A tyrosine at the end of an exposed β-strand marked the binding site on the target, an XRE family transcriptional regulator from Alphaproteobacteria.

Target sequence: MPDADHKPSAVNARLGRRLQALRQERGLTLADLARLSGVSRSMLSQIERGASSPTVATLLNLTRALEIEFAALVDEAVPARPAIRVIAAGEAPVIENYGTGCTLRILSPPEQVDAHEVYEIRLEAGARMDSAPHRRGCREQVIALDGAVRVTADGEGRDLGPGDTALYPADVAHAIAAGETPARILLIVRFEG

Starting minibinder, 63 residues: PLTVYLPEYGLTVIKEDDVLVIINEEGDSVRIERDGNRLTVFADGLTVPPGLIRRLRYDLLLQ

Predicted starting complex, target first:
């Protein structure tokens, strides 16, 4: 039975310090984490100070917001980023109706935005994505999985069939287009630091 | 509604509930609607990179 009246337990204090460390590693303020997790800023502050015992539901919301395994939140010996991290297919965020006829499934975690981004893209027949230049030094790689696509970069175009890979500068105008059949690709975007 | 200015992109972002409207100085726009982990894009002259959409989802729509 928890003693909720006067003192944080050693467990609550340890959890609070762990939560604070994980939040700070990600550059998040309490307000940021509250927004991401749906847990009030006041409650987060109490948890971090060891003054409150969070419910399992609250802990799960925090693990989702921090993008860690539940075990990593409760046990300092468990790495916040285990060697194998899984994003379940149904949990990957999706951008629909992008460009003309494209659906993007986000396969890279949010901390990799502006460094290394990975998307699975489904292109309807005739679909296209036109892109203005990204920042200097950005490069892209397309791996064709199903159907055919044409990749255009810096005014040059190349056709890709299933299994083909194209690598090109993305700090110039570029585009990816399906032909008369639907296509599916992986897009990898790399920014130089 | 929350209004955020992104001067490095020349963009204004207007957020209301689960909707972002992004407008450039020319009046071109894109509307992005969130439903759970899905974002639907309705472009009206403006195309923004998926990384920016993703950053705005993280910073603004997951409140």
């Amino acid at each position: 039975m928890p003693d909720a009246d006067h003192k944080p337990s050693a467990v609550n204090a340890r959890l609070g310090r762990r939560l604070q460390a994980l939040r700070q590693e990600r550059g998040l303020t309490l307000a940021d984490l509250a927004r991401l997790s749906g847990v009030s800023r006041s409650m987060l502050s109490q948890i971090e100070r060891g003054a409150s015992s969070p419910t399992v539901a609250t802990l799960l919301n925090l693990t989702r917001a921090l993008e860690i395994e539940f075990a990593a939140l409760v046990d300092e010996a468990v790495p916040a980023r285990p060697a194998i991290r899984v994003i379940a297919a149904g949990e990957a965020p999706v951008i629909e109706n992008y460009g003309t006829g494209c659906t993007l499934r986000i396969l890279s975690p949010p901390e990799q935005v502006d460094a290394h981004e990975v998307y699975e893209i489904r292109l309807e027949a005739g679909a296209r994505m036109d892109s203005a230049p990204h920042r200097r030094g950005c490069r892209e790689q397309v791996i064709a999985l199903d159907g055919a696509v044409r990749v255009t970069a810096d005014g040059e175009g190349r056709d890709l069939g299933p299994g083909d890979t194209a690598l090109y500068p993305a700090d110039v105008a570029h585009a990816i287009a399906a032909g008369e059949t639907p296509a599916r690709i992986l897009l990898i975007v790399r920014f130089e630091g | 509604p929350l209004t955020v200015y992104l001067p490095e992109y020349g963009l204004t972002v207007i957020k209301e509930d689960d909707v972002l409207v992004i407008i450039n100085e020319e009046g071109d726009s894109v509307r992005i609607e969130r439903d759970g982990n899905r974002l639907t894009v309705f472009a009206d002259g403006l195309t923004v990179p998926p990384g920016l959409i993703r950053r705005l989802r993280y910073d603004l729509l997951l409140q």

That tyrosine, Y98, lay where the two parts of the interface met. Binder residues 37 to 41 paired with the target strand through the backbones of V94 and E96, while the binder's helix laid P50 and I53 against Y98 and reached toward the target loop bearing V113 and D114. All structures and effects on binding described here were predicted computationally, and none was measured at the bench. Each design was made from the best one so far, its parent, and every mutation was in the binder.

## Design 1: R38P and L39V

Combining R38P with L39V gave a design that scored far below the parent. R38 had formed a salt bridge with target E96, while L39 had made backbone hydrogen bonds to target V94 and E96 and rested on I95. The mutant could not be placed reliably on the target. Proline lacks an amide hydrogen and fits poorly in strands, so it may have disrupted the pairing, although its effect was not separated from that of valine.

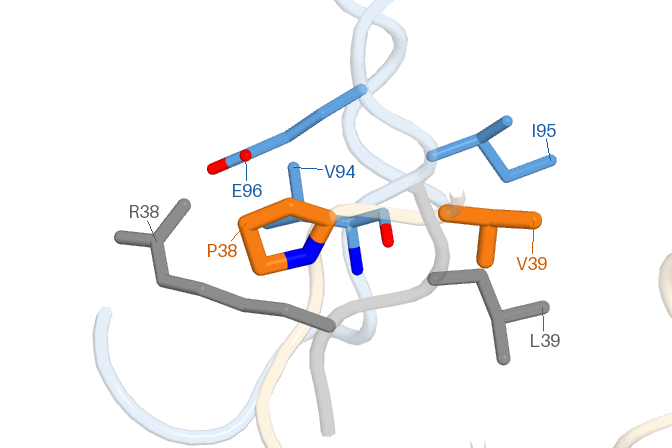
R38P and L39V laid onto the parent's pose beside V94, I95 and E96, with old side chains gray, new ones orange and target residues blue. Each close-up shows one of several predicted models, with close polar atoms joined by dashes; the text goes by what most predictions agree on, which may be fewer bonds.

## Design 2: Q63R

Q63R scored about level with the parent. Neither glutamine nor arginine kept a steady contact with the target from the binder's C-terminus, so the added charge apparently found no partner.

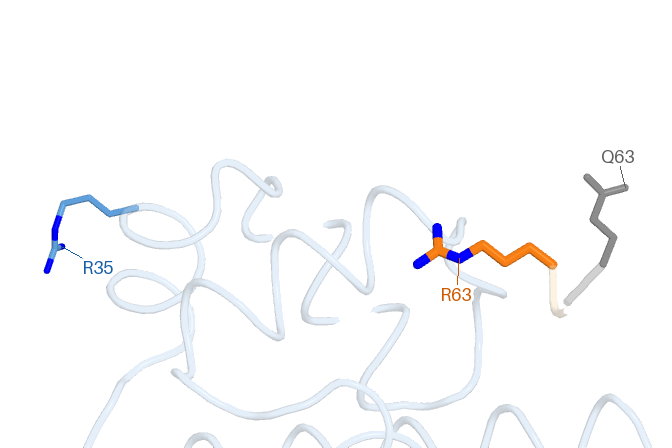
Q63R, shown with target R35.

## Design 3: T40K and Y58W

With T40K and Y58W, the design scored below the parent. Lysine lay against target E96, which threonine had only grazed, but tryptophan lost the tyrosine's packing on target P110. Binder R54 also lost a hydrogen bond to target S108, and binder R57 left target P93. The helix may have been seated less well, though neither mutation could be blamed alone.

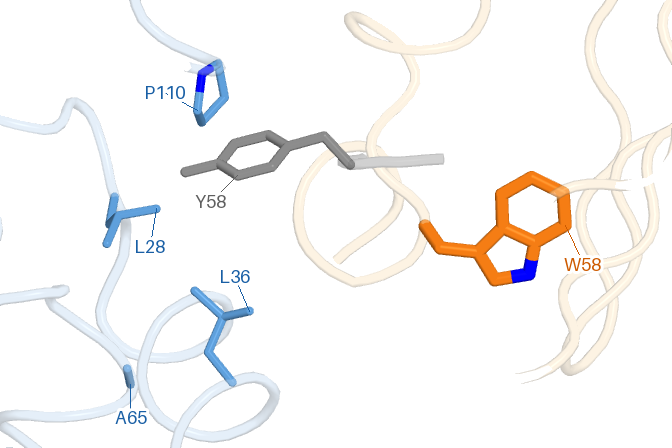
Y58W with target L28, L36, A65 and P110.

## Design 4: N37L

The N37L design scored much the same as the parent and was not kept. Leucine gave up the asparagine's hydrogen bonds to the backbone of target G90 and A92, but packed on E91 as well as P93 and retained the main-chain bond to V94. New packing, including binder L62 on target G27, plausibly offset the polar losses.

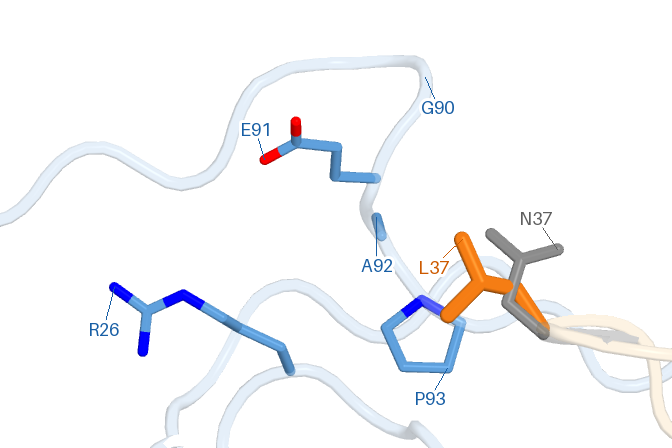
N37L near target G90, E91, A92 and P93, with the parent laid onto the new pose.

## Design 5: G51S

G51S scored above the parent and was carried forward. Like glycine, serine only brushed target V113, E117 and Y119, adding a light touch on D114. The clearer change was at binder R54, which now packed against target Y119 and hydrogen-bonded to it. Serine may therefore have acted indirectly, restraining the helix where glycine had left it flexible.

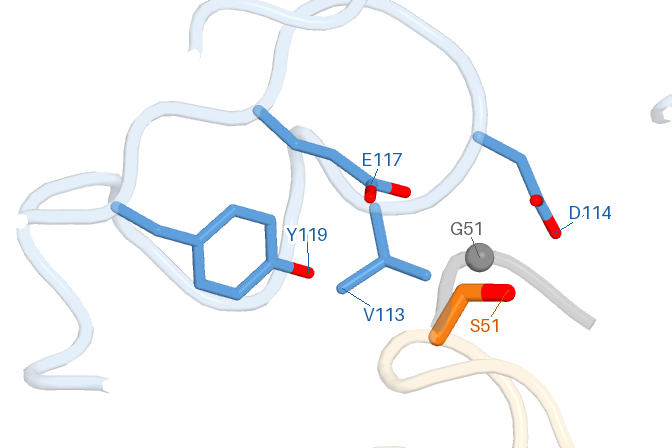
G51S among target V113, D114, E117 and Y119.

## Design 6: F42Y and D59E

Together, F42Y and D59E scored below the new parent. Either ring at position 42 merely skimmed target N97. At position 59, the aspartate's salt bridge with target R35 gave way to glutamate packing on target V56. The lost ion pair was a possible cause, but this design alone could not establish it.

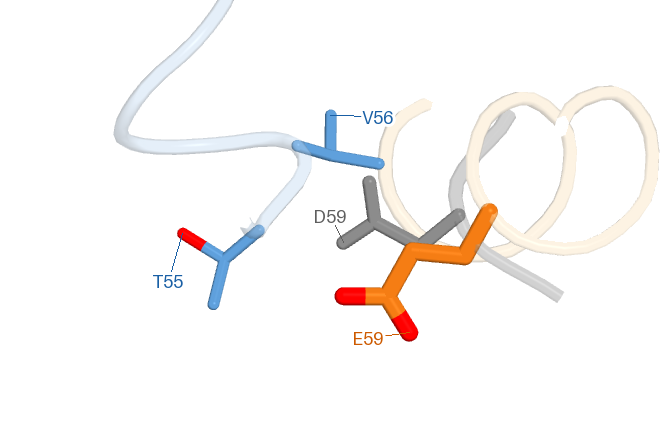
D59E beside target T55 and V56, with the parent laid onto the new pose.

## Design 7: R54W

The R54W mutant scored below the parent. Arginine had packed on target I106, V113 and Y119 and hydrogen-bonded to Y119 and the S108 backbone. Tryptophan spread across target I106, S108, P109, P110, V113 and E117 without those bonds. Its broad, rigid ring probably suited this partly polar recess less well than a narrower side chain.

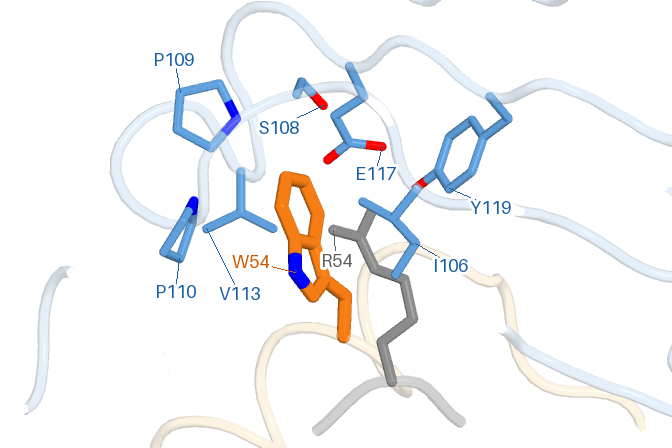
R54W with target I106, S108, P110, V113 and Y119.

## Design 8: V48K

V48K scored far below the parent. The backbone of this loop valine had hydrogen-bonded to target Y98, and with lysine no dependable binding arrangement emerged. Since lysine has the same backbone groups, that contact did not explain the result. A long, charged side chain might have disturbed the loop leading into the helix.

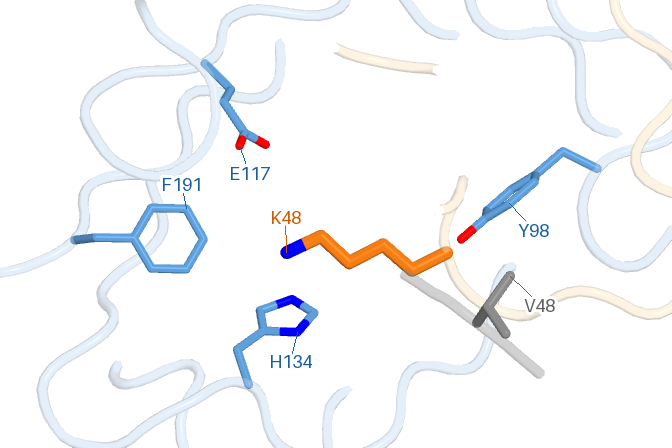
V48K with target Y98, E117, H134 and F191.

## Design 9: Y58Q

Y58Q scored on a par with the parent, which was retained. In this parent, the tyrosine made only glancing contact with target L36 and E67, whereas glutamine settled against target P110. An aromatic ring thus seemed dispensable here.

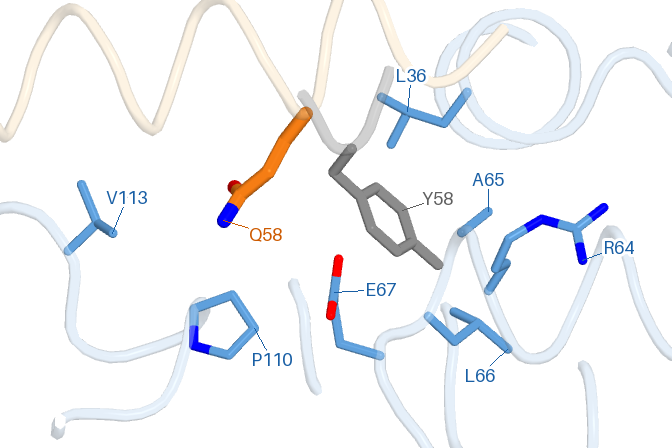
Y58Q with target L36, E67, P110 and V113.

## Design 10: D59E

On its own, D59E scored below the parent. The salt bridge with target R35 was again replaced by packing on target V56, showing that a decline did not require F42Y. Glutamate has the same charge as aspartate but is a methylene longer, so the preference was probably geometric.

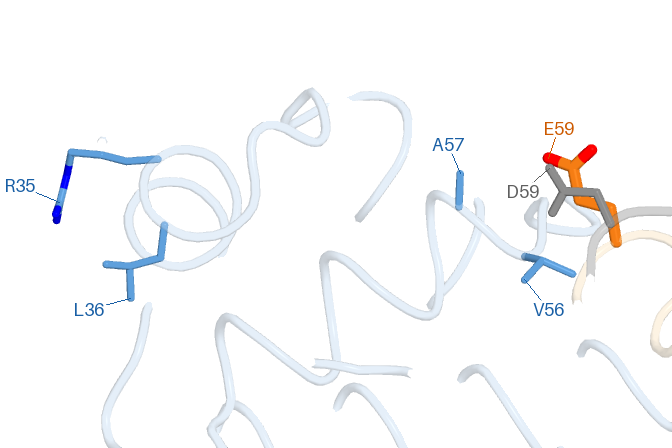
D59E with target R35, L36, V56 and A57.

## Design 11: R55V

The design carrying R55V scored far below the parent. Valine still packed on target V113 but could not replace the arginine's salt bridge to D114. Binder R54 also lost its hold on target Y119, and binder N37 its packing on target P93. These wider losses suggested that the salt bridge helped to position the whole binder.

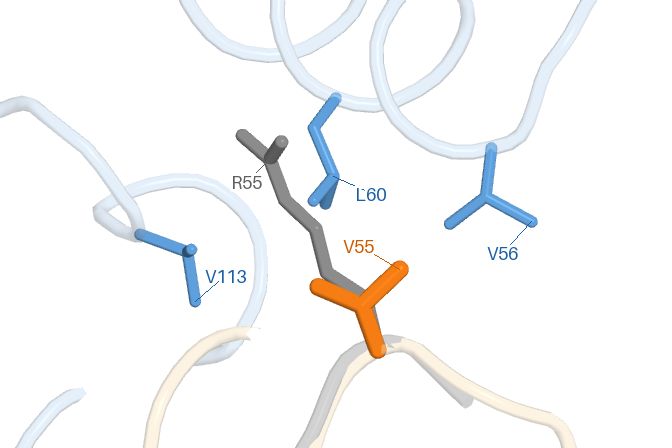
R55V near target V56, L60 and V113, with the parent laid onto the new pose.

## Design 12: N37Y and P49L

Pairing N37Y with P49L produced a design that scored below the parent. Tyrosine kept the contacts with target P93 and V94 but exchanged a hydrogen bond to the A92 backbone for packing on E91. Leucine reached target H134, whereas proline had lightly touched Y98. A similar exchange at position 37 had been harmless with N37L, so the tyrosine's bulk or the loss of a loop-stiffening proline could have been responsible.

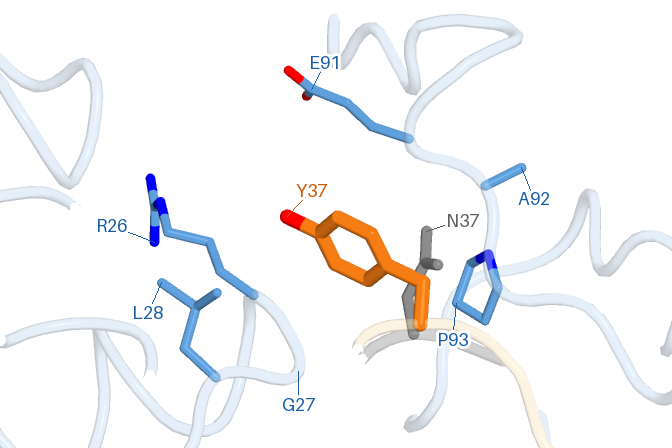
N37Y near target E91, A92 and P93, with the parent laid onto the new pose.

## Design 13: L39F and L62F

The double mutant L39F and L62F scored below the parent. Position 39 kept its backbone bonds to target V94 and E96, and position 62 had no lasting target contact before or after. The contacts left the decline unexplained.

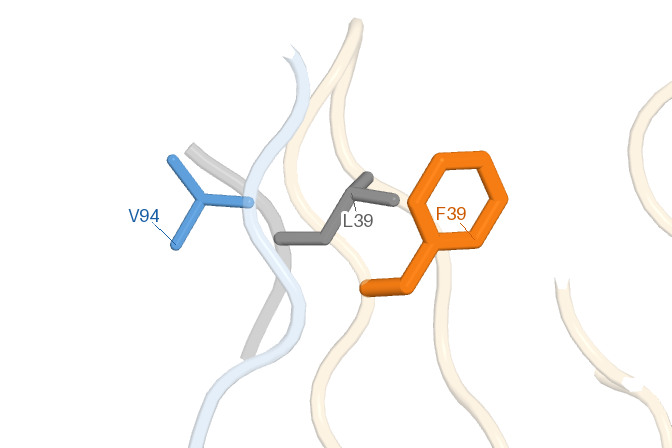
L39F beside target V94.

## Design 14: N37M and R54V

N37M with R54V scored roughly even with the parent and was not adopted. Methionine lost the hydrogen bond to target A92, packed on E91 and P93, and preserved the pairing with V94. Valine stayed against target I106 and V113 but lost S108 and Y119, while binder L39 gained packing on target I95. Arginine therefore appeared replaceable at position 54, although the two mutations may have offset each other.

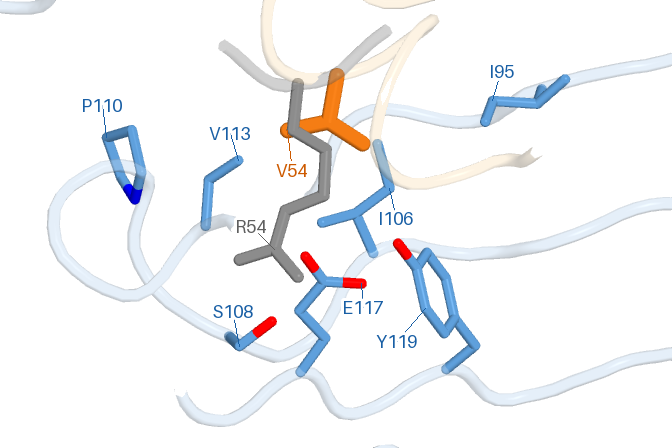
R54V with target I95, I106, S108, V113 and Y119.

## Design 15: R54Q and R57Y

R54Q and R57Y together scored above the parent, and both were carried forward. Glutamine kept the packing on target I106 and V113 and the hydrogen bond to Y119, though not the bond to S108. Tyrosine took over the arginine's place on target P93. Elsewhere, binder L39 packed on target I95, binder T40 hydrogen-bonded to target E96, and binder Y58 met target V113. Glutamine offers hydrogen bonding in a shorter side chain, and aromatic rings stack well on proline, so either or both may have improved the fit.

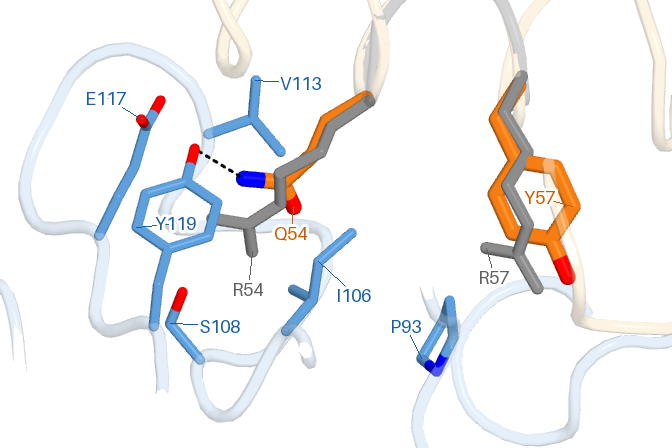
R54Q and R57Y with target P93, I106, V113 and Y119, the parent laid onto the new pose.

## Design 16: V41F and F42A

Adding V41F and F42A gave a design that scored below the new parent. F41 kept the valine's backbone bonds to target E96 and N97 and added packing on I95, N97 and Y98, while A42 lost a faint contact with target N97. The extra packing did not account for the outcome, which might instead have reflected a cost within the binder's own sheet.

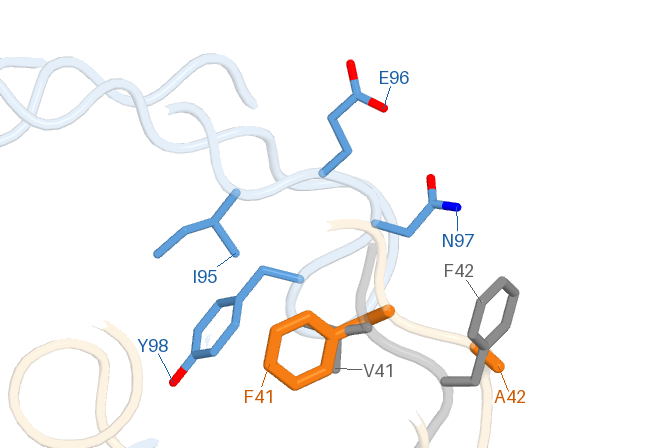
V41F and F42A along target I95, E96, N97 and Y98.

## Design 17: R55V

Repeated in this parent, R55V scored below it. The salt bridge to target D114 disappeared and the binder shifted, placing valine against target V56 and L60 as well as V113. Binder S51 and Q54 found new contacts, but binder N37 lost those with target E91 and P93, and binder L39 left target I95. Nonpolar packing again seemed a poor substitute for the ion pair.

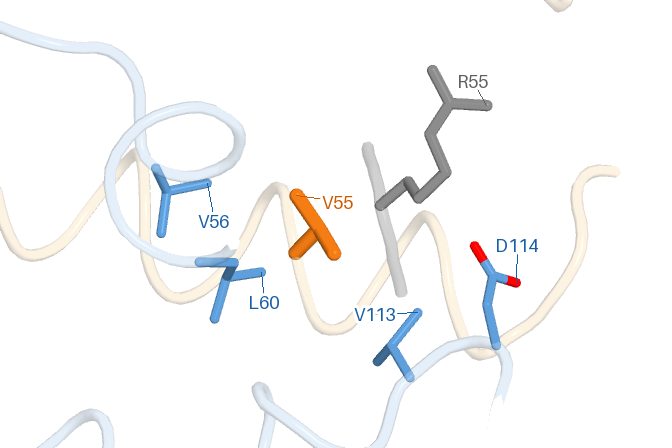
R55V with target V56, L60, V113 and D114.

## The resulting interface

The best design was design 15, carrying G51S, R54Q and R57Y. It scored far above the starting binder, and its interface was predicted with confidence.

Final sequence: PLTVYLPEYGLTVIKEDDVLVIINEEGDSVRIERDGNRLTVFADGLTVPPSLIQRLYYDLLLQ

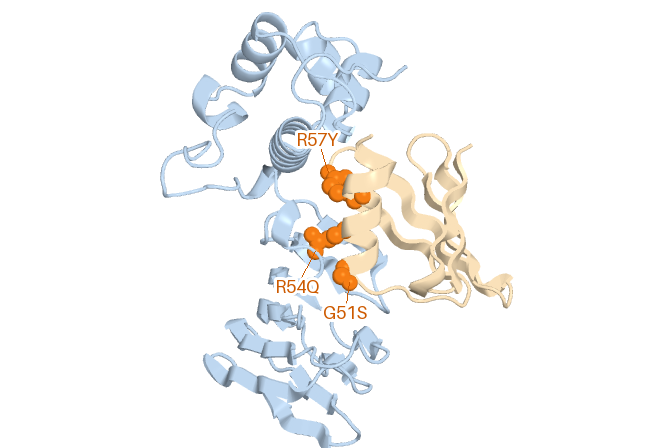
The final complex, with the target pale blue, the binder pale orange and the side chains that differ from the start as orange spheres.

The predictions favored a binder that paired residues 37 to 41 with the target strand from V94 to N97. Position 37 accepted asparagine or leucine, while the best design placed a basic R38 and a polar T40 at target E96, and an aliphatic L39 on target I95. Nonpolar P50 and I53 covered target Y98, although neither was varied.

Along the helix, the predictions preferred serine to glycine at 51, arginine at 55 opposite target D114, and aspartate to glutamate at 59. They also favored, as a pair, glutamine at 54 among target I106, V113 and Y119 and tyrosine at 57 on target P93. They weighed against lysine at 48, tryptophan at 54 and valine at 55, and against the combinations that put proline or additional aromatic rings into the pairing segment. Predicted binding was best served by an intact strand pairing and the salt bridge to target D114, and added bulk was no guarantee of a better fit.